Biochemist: The site on this Mesorhizobium tetratricopeptide repeat protein mixes greasy helical surfaces with acidic and basic side chains. How does a minibinder cover the grease without stranding a charge?

The target: MLNSEFGPTSDAVLTKARDLADRGIALSPDQATAHRIQSLVRLNMREHEAAEHHLRIALELNPGDADCIEQMGHLLTMRCRPLDALAWLARAIRINPLHPHWYQYDRALALYMLGEYRTAAEALELATRPRPWIRTRLAACYAQLGEMQAARRQTALISADGSNFSPLDHARTGIPFENASDAEHLADGVSLALG

The starting binder: MISVWEIKDKDGKKLPVLSFYNMYREAIDIMVLDEDGKVNFYEIRIDDDDVKAKALNPSDVKFEVEVEVDDDGKKKVYKIDVDGDKITVKR

Structure prediction before any mutation:
């Protein structure tokens, strides 16, 4: 039985994960996936420079991996470089035209950070059964556009879901933004939507 | 969510494991270190009623793990049986 943790990952677990991922890299230095996983671990430790370093190594080892290219787009959004992120995401989409929807959700976040709220909403609207975190970002998009009826419809659907999901906690602390002003940008949209 | 633990393969060998559940990608990344110091990577995709798993590199390791995930406040448990590059997932 695995001891799965629900909720934020503790610093102690993150430290152990970093050390284990380092061991994985040392044992398999030519495997791009080892570096890609370490990049995710370091991002969750809020070590954004190290996360980018490992992801660039993963891309040197496997330059045509669309998911890894997309992960760079996500990371650059976390690093307050949303315009650069969009270029990486466009490249990933060109390589994988049948990409999973989360390419578009990561693209939506970069667009939101650029103030392109309509285009961000359109990307999020691809979700046929949106999870509460998707509805949260969609609500923020509509609120920033002044479409308050649409925004409140999304927040009502989050409440009707019956989960303990907190839209504001998602925006404020749930995303590993390097710059606190980006978390505030999303949280402001969520606050407007909640009215 | 990131988890670190140890499992035992079918021969009782201890295998350190790192798992990364990413609800935004609807996926679990798993890294397993085996006794020989080799590293094995697995990807599990979760799509409501469908769970698909694959080995991302050649593997000869055999083990069984249960992965517990928080799916929008709903706890779900997946039993993953790995036999080399053959992976079976059950709920």
């Amino acid at each position: 039985m695995l001891n799965s943790e629900f909720g934020p990952t503790s610093d102690a677990v993150l430290t152990k994960a970093r050390d284990l991922a380092d061991r994985g890299i040392a044992l398999s230095p030519d495997q791009a996936t080892a570096h890609r996983i370490q990049s995710l671990v370091r991002l969750n430790m809020r070590e954004h420079e190290a996360a980018e370093h490992h992801l660039r190594i993963a891309l040197e080892l496997n330059p045509g991996d669309a998911d890894c290219i997309e992960q760079m787009g996500h990371l650059l959004t976390m690093r307050c470089r949303p315009l650069d992120a969009l270029a990486w995401l466009a490249r990933a989409i060109r390589i994988n035209p049948l990409h999973p929807h989360w390419y578009q959700y990561d693209r939506a976040l970069a667009l939101y950070m650029l103030g392109e709220y309509r285009t961000a909403a359109e990307a999020l609207e691809l979700a046929t059964r949106p999870r509460p975190w998707i509805r949260t970002r969609l609500a923020a998009c509509y609120a920033q556009l002044g479409e308050m009826q649409a925004a409140r419809r999304q927040t009502a659907l989050i409440s009707a879901d019956g989960s303990n999901f907190s839209p504001l906690d998602h925006a404020r602390t749930g995303i590993p933004f390097e710059n606190a002003s980006d978390a505030e940008h999303l949280a402001d949209g969520v606050s407007l939507a909640l009215g | 969510m990131i988890s670190v633990w140890e499992i035992k393969d079918k021969d009782g060998k201890k295998l350190p494991v790192l798992s990364f559940y990413n609800m935004y990608r609807e996926a679990i990344d798993i890294m397993v270190l085996d006794e020989d110091g080799k590293v094995n990577f697995y990807e599990i995709r979760i799509d409501d009623d469908d769970v698909k798993a694959k080995a991302l590199n050649p593997s000869d390791v055999k083990f069984e793990v249960e992965v517990e995930v928080d799916d929008d406040g709903k706890k779900k448990v997946y039993k993953i049986d790995v036999d080399g590059d053959k992976i079976t997932v059950k709920r």

Structural biologist: We have only predictions to go on: every structure and shift in binding here is computed, not measured.

Biochemist: Binder Tyr24 rests on target Trp133 and His170, and binder Met31 on target Leu20. Tell me whether p.Tyr24Met + p.Met31Gly improves affinity.

Structural biologist: No, predicted affinity drops sharply, and the mutant has no reliable docked arrangement. Losing a ring and a hydrophobic side chain together may remove too much support.

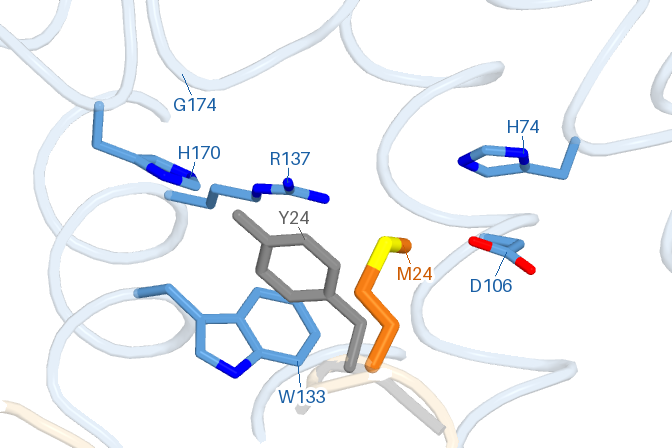
p.Tyr24Met near target Trp133 and His170, with the old side chain gray, the new one orange and target residues blue. These views use one predicted model apiece and draw its polar contacts as dashes; the text follows the consensus of the predictions, so the two can differ.

Biochemist: Binder Phe41 covers target Gln31, Thr33, Ala34 and Ile37; binder Asp70 grazes target Phe6. Does p.Phe41Asp + p.Asp70Tyr bind less well than the parent sequence, our best so far?

Structural biologist: Yes, less well, by prediction. Asp41 keeps target Thr33 and pairs with Arg36, Tyr70 finds no lasting partner, and the binder shifts. A carboxylate probably suits this largely nonpolar patch poorly.

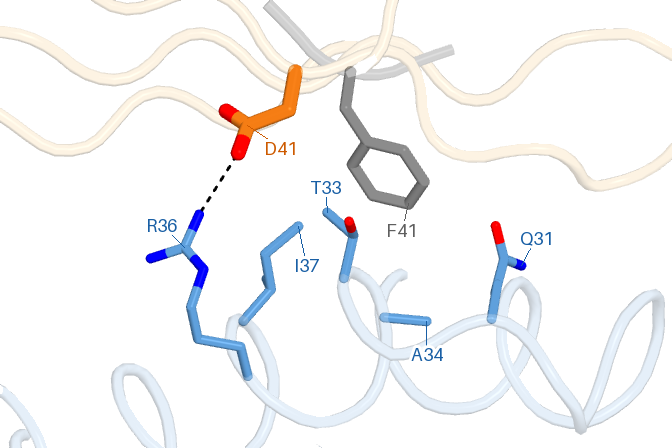
p.Phe41Asp with target Gln31, Thr33, Ala34, Arg36 and Ile37.

Biochemist: Binder Gly37 brushes target Leu27. How would binding shift with p.Gly37Ser + p.Phe41Met, again replacing that ring?

Structural biologist: It is predicted to weaken. Ser37 has no stable contact, and Met41 holds only target Thr33 and Ile37. Thinner coverage may contribute, though either change could be responsible.

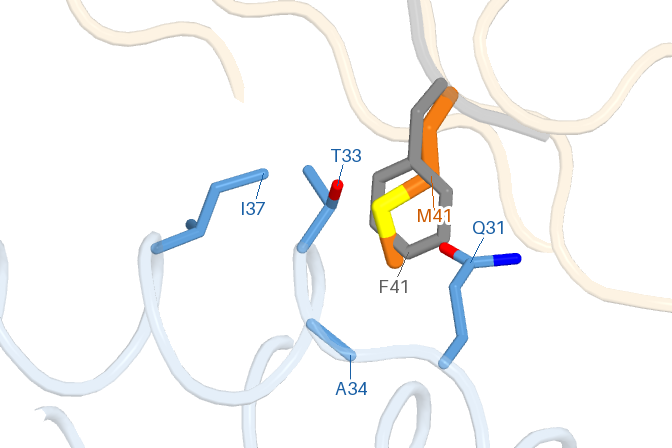
p.Phe41Met with target Gln31, Thr33, Ala34 and Ile37.

Biochemist: Binder Ile7 skims target Leu2, as Asp70 does target Phe6. Is the binder improved by p.Ile7Glu + p.Asp70Gln?

Structural biologist: It appears not; predicted binding is about level. Glu7 skims target Met1 and Leu2, while Gln70 engages nothing consistently. Both positions seem peripheral.

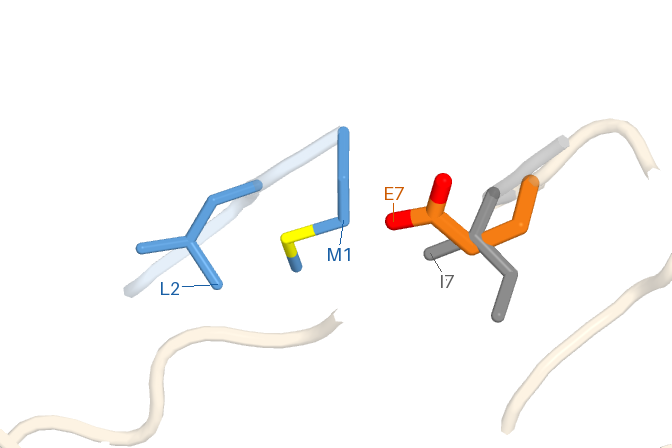
p.Ile7Glu with target Met1 and Leu2.

Biochemist: Binder Asp29 forms a salt bridge with target Arg36 and leans on Ile37; binder Val67 has no regular partner. Does p.Asp29Gln + p.Val67Ile raise affinity?

Structural biologist: No, computed affinity is steady. Gln29 only grazes target Arg36 and Leu40, and Ile67 grazes target Ser4. The bridge seems dispensable, perhaps because pairing charges barely repays stripping their water.

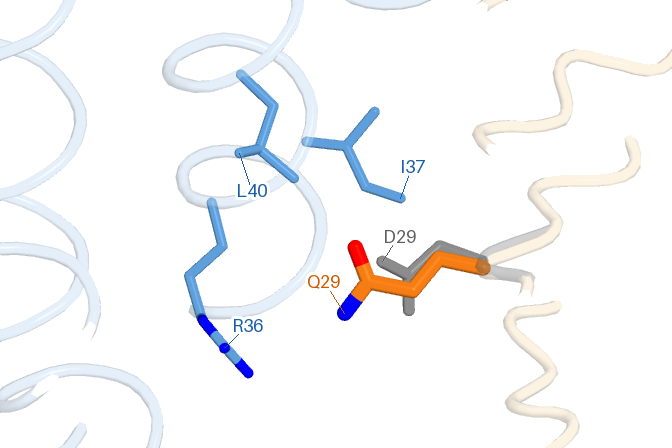
p.Asp29Gln with target Arg36, Ile37 and Leu40.

Biochemist: Binder Leu33 lies against target Leu20 and Arg23; binder Glu66 brushes target Met1 and Leu2. Does p.Leu33Ile + p.Glu66Asn bind less well?

Structural biologist: No, it is predicted to bind better and becomes the parent sequence. Ile33 adds target Leu27, and Asn66 adds a light touch on target Ser4. Isoleucine's branching may suit both the strand and the helix opposite, but neither change is isolated.

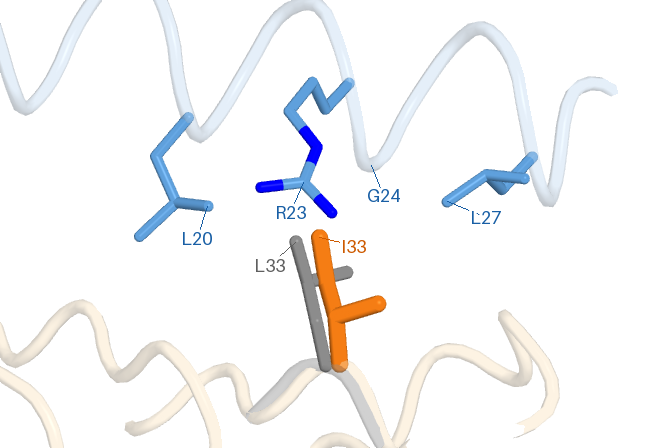
p.Leu33Ile with target Leu20, Arg23, Gly24 and Leu27.

Biochemist: Binder Val4 sits on target Lys16 and Ala17, and Phe41 still covers its patch. What would p.Val4Ser + p.Phe41Val do to binding?

Structural biologist: The prediction is a large weakening. Ser4 scarcely reaches target Lys16 and Leu20, Val41 keeps only target Thr33 and Ile37, and binder Leu18 loses target Ile37. Shrinking both side chains plausibly loosens the hydrophobic face.

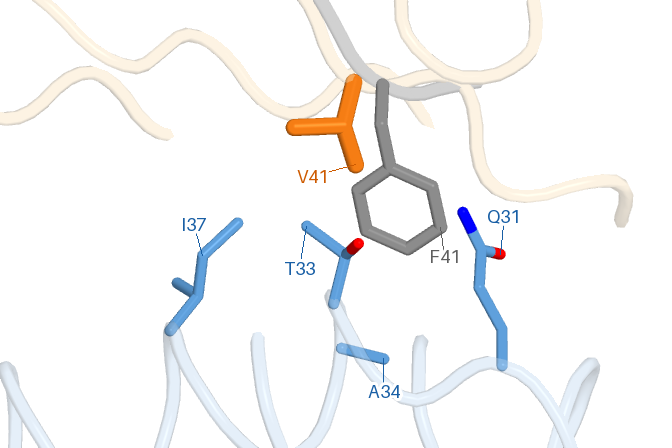
p.Phe41Val with target Gln31, Thr33, Ala34 and Ile37.

Biochemist: Binder Arg45 currently lacks a steady partner, and binder Asn57 grazes target Gln31. Is p.Arg45Gln + p.Asn57Leu an improvement?

Structural biologist: Apparently not; the prediction hardly moves. Gln45 brushes target Trp102 and Leu57 settles against target Gln31. Binder Arg25 loses its bridges to target Glu70 and Asp106, so gains and losses may cancel.

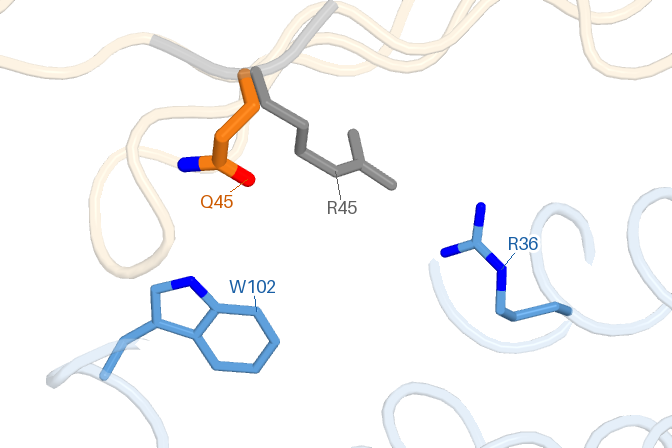
p.Arg45Gln with target Arg36 and Trp102.

Biochemist: Binder Met31 now spans target Leu20 and Gly24, while Asn66 skims the target's N-terminus. Tell me whether p.Met31Ile + p.Asn66Glu improves affinity.

Structural biologist: No, modelled affinity drops. Ile31 moves to target Ile37, which binder Leu18 loses, and the restored Glu66 rests on target Met1. Branching at 31 may disturb its neighbours, though the reversion could matter too.

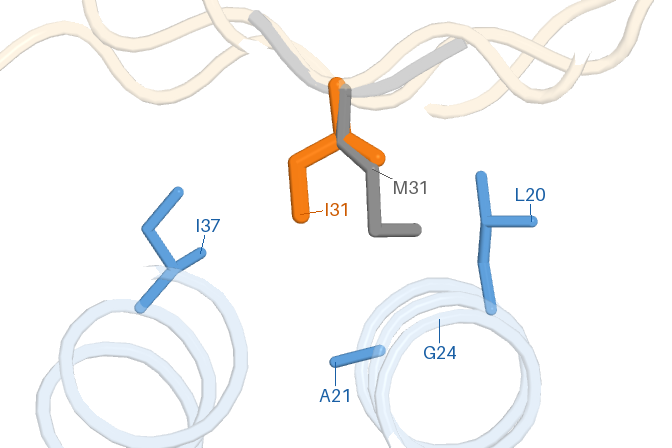
p.Met31Ile with target Leu20, Ala21, Gly24 and Ile37.

Biochemist: Binder Leu56 hardly touches target Thr33, and binder Glu68 makes a backbone hydrogen bond with target Ser4. Does p.Leu56Gln + p.Glu68Ala bind less well?

Structural biologist: No, about as well in the prediction. Gln56 stays marginal, while Ala68 keeps the bond and meets target Phe6. The carboxylate evidently adds little.

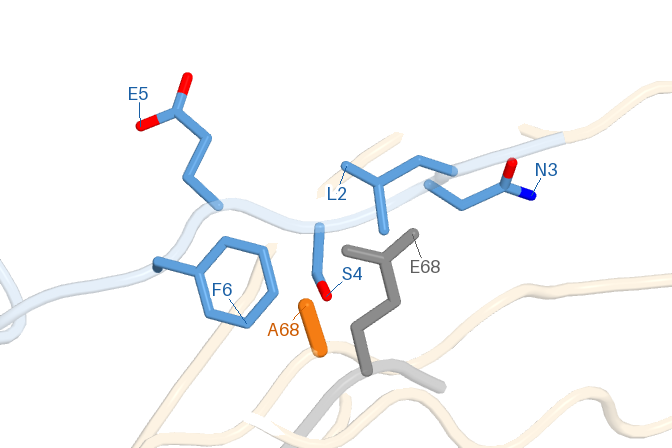
p.Glu68Ala with target Ser4, Glu5 and Phe6.

Biochemist: Binder Val4 remains on target Lys16 and Ala17, and binder Val69 brushes target Phe6. How would p.Val4Leu + p.Val69Pro shift binding?

Structural biologist: It is expected to weaken. Leu4 keeps the same partners, but Pro69 loses its touch, and binder Asp70 and Lys75 leave target Phe6. Proline lacks a backbone NH and may distort the strand, although leucine cannot be cleared.

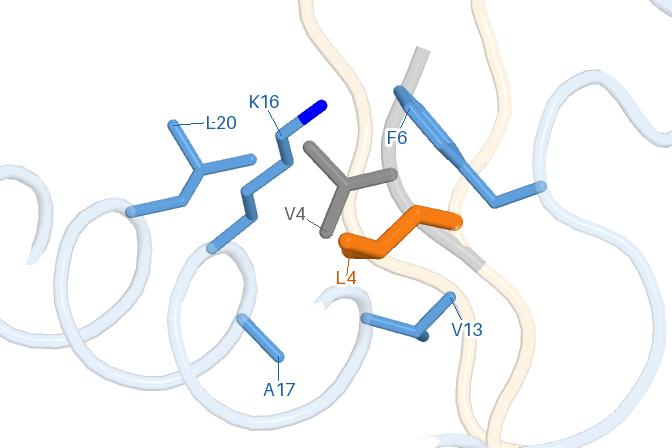
p.Val4Leu with target Val13, Lys16, Ala17 and Leu20.

Biochemist: Binder Phe20 contacts target Leu40 and Asn44, while Arg45 remains unpaired. Is the binder improved by p.Phe20Tyr + p.Arg45Tyr?

Structural biologist: It seems not; computed binding stays much the same. Tyr20 retains target Leu40, and Tyr45 finds no consistent partner. The extra hydroxyl at 20 looks tolerated but unrewarded.

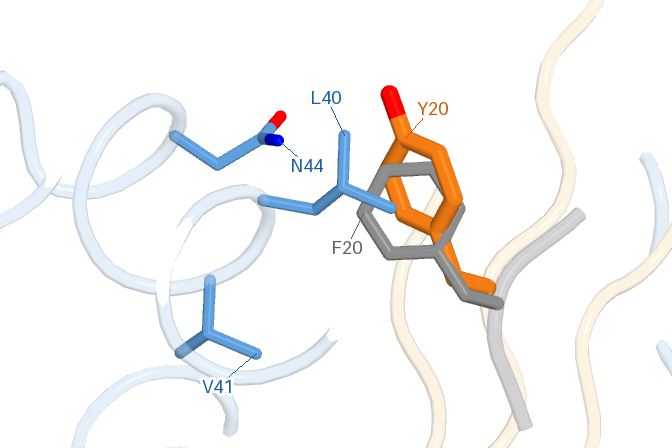
p.Phe20Tyr with target Leu40, Val41 and Asn44.

Biochemist: Binder Ile2 has a backbone hydrogen bond with target Thr9 and touches Val41 and Asn44; binder Val65 has no lasting contact. Does p.Ile2Val + p.Val65His raise affinity?

Structural biologist: Yes, predicted affinity improves, making this the parent sequence. Val2 keeps the bond and turns to target Leu14, while binder Phe20 picks up target Val41. The smaller residue may make room for that ring, though His65, still unengaged, could help indirectly.

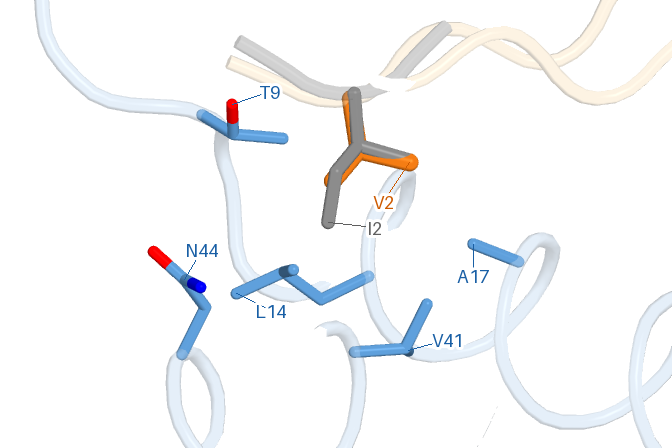
p.Ile2Val with target Thr9, Leu14, Val41 and Asn44.

Biochemist: Binder Asp72 pairs with target Arg131, touches Pro132 and Phe165, and has a backbone hydrogen bond with Ser163. Binder Phe41 holds its usual patch. Does p.Phe41Tyr + p.Asp72Leu bind less well?

Structural biologist: No, it is predicted to bind about equally. Tyr41 preserves the ring's contacts and hydrogen-bonds to target Ser28. Leu72 loses the salt bridge but keeps target Pro132 and Phe165 and bonds backbone to backbone with Asn164. That may be an even trade.

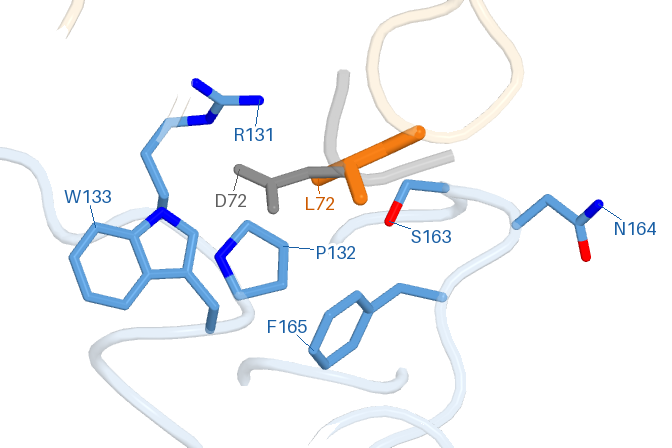
p.Asp72Leu with target Arg131, Pro132, Ser163, Asn164 and Phe165.

Biochemist: Binder Pro16 rests on target Leu20, and Glu68 now just grazes target Met1 and Phe6. How would binding respond to p.Pro16Glu + p.Glu68Tyr?

Structural biologist: It is predicted to strengthen, and both changes enter the parent sequence. Glu16 keeps target Leu20 and forms a salt bridge with Arg23. Tyr68 lies against target Glu5 and Phe6, hydrogen-bonding to Glu5. Each plausibly combines packing with a polar match, so the credit cannot be divided.

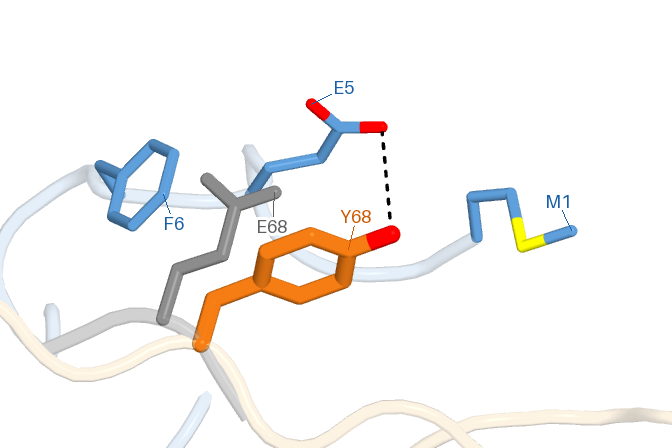
p.Glu68Tyr with target Met1, Glu5 and Phe6.

Biochemist: Binder Glu26 pairs with target Arg131, and Phe41 still spans target Gln31, Thr33, Ala34 and Ile37. Does p.Glu26Phe + p.Phe41Leu improve the binder?

Structural biologist: It appears not; predicted binding is similar. Phe26 nestles among target Trp102, Tyr105, Arg131 and Trp133. Leu41 keeps only target Gln31 and Thr33, while binder Met31 shifts onto target Ala34 and Ile37. The new packing may offset the lost ring.

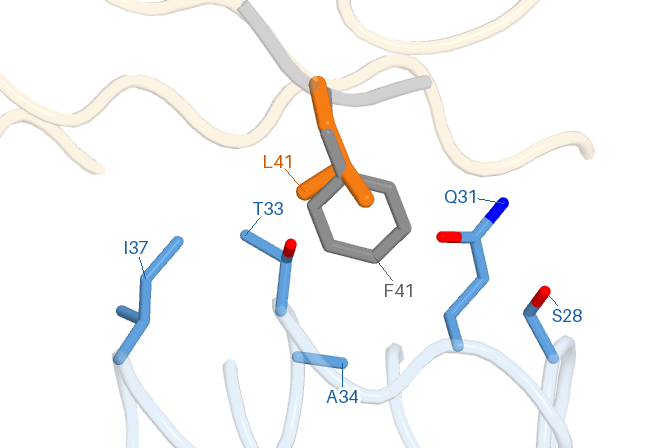
p.Phe41Leu with target Gln31, Thr33, Ala34 and Ile37.

Biochemist: Binder Met31 covers target Leu20, Ala21 and Gly24, and binder Lys75 touches target Phe6. Tell me whether p.Met31Leu + p.Lys75Arg improves affinity.

Structural biologist: No, modelled affinity holds steady. Arg75 stays on target Phe6, and Leu31 moves to target Ile37. Isoleucine does likewise, so that move alone cannot explain its mutant's decline.

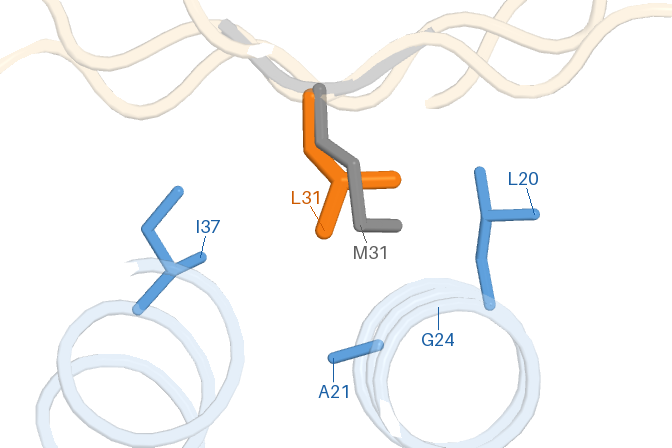
p.Met31Leu with target Leu20, Ala21, Gly24 and Ile37.

Biochemist: Which design comes out best?

Structural biologist: The one carrying p.Ile2Val + p.Pro16Glu + p.Leu33Ile + p.Val65His + p.Glu66Asn + p.Glu68Tyr. It is predicted to bind far better than the start, with a confidently modelled interface.

Its sequence: MVSVWEIKDKDGKKLEVLSFYNMYREAIDIMVIDEDGKVNFYEIRIDDDDVKAKALNPSDVKFEHNVYVDDDGKKKVYKIDVDGDKITVKR

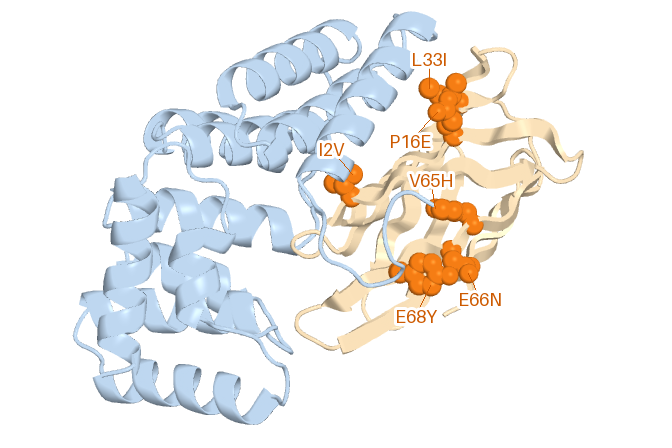
The whole final complex, with the target pale blue, the binder pale orange and side chains differing from the start as orange spheres.

Biochemist: So what does this target want?

Structural biologist: The predictions favor a hydrophobic sheet across the target helices bearing Leu20, Leu27, Ile37 and Leu40. Binder Val2, Val4, Leu18, Phe20, Ile33 and Val39 supply it, with methionine or leucine at 31 and preferably phenylalanine or tyrosine at 41. At the edges they favor binder Tyr24 on target Trp133, Glu16 opposite target Arg23, and Tyr68 against target Glu5 and Phe6. Binder salt bridges at 26, 29 and 72 look negotiable.

They disfavor small or charged residues in that sheet, losing the ring at 41 without compensation, and possibly proline at 69. Since every mutant carries paired changes, each single-residue preference remains an inference.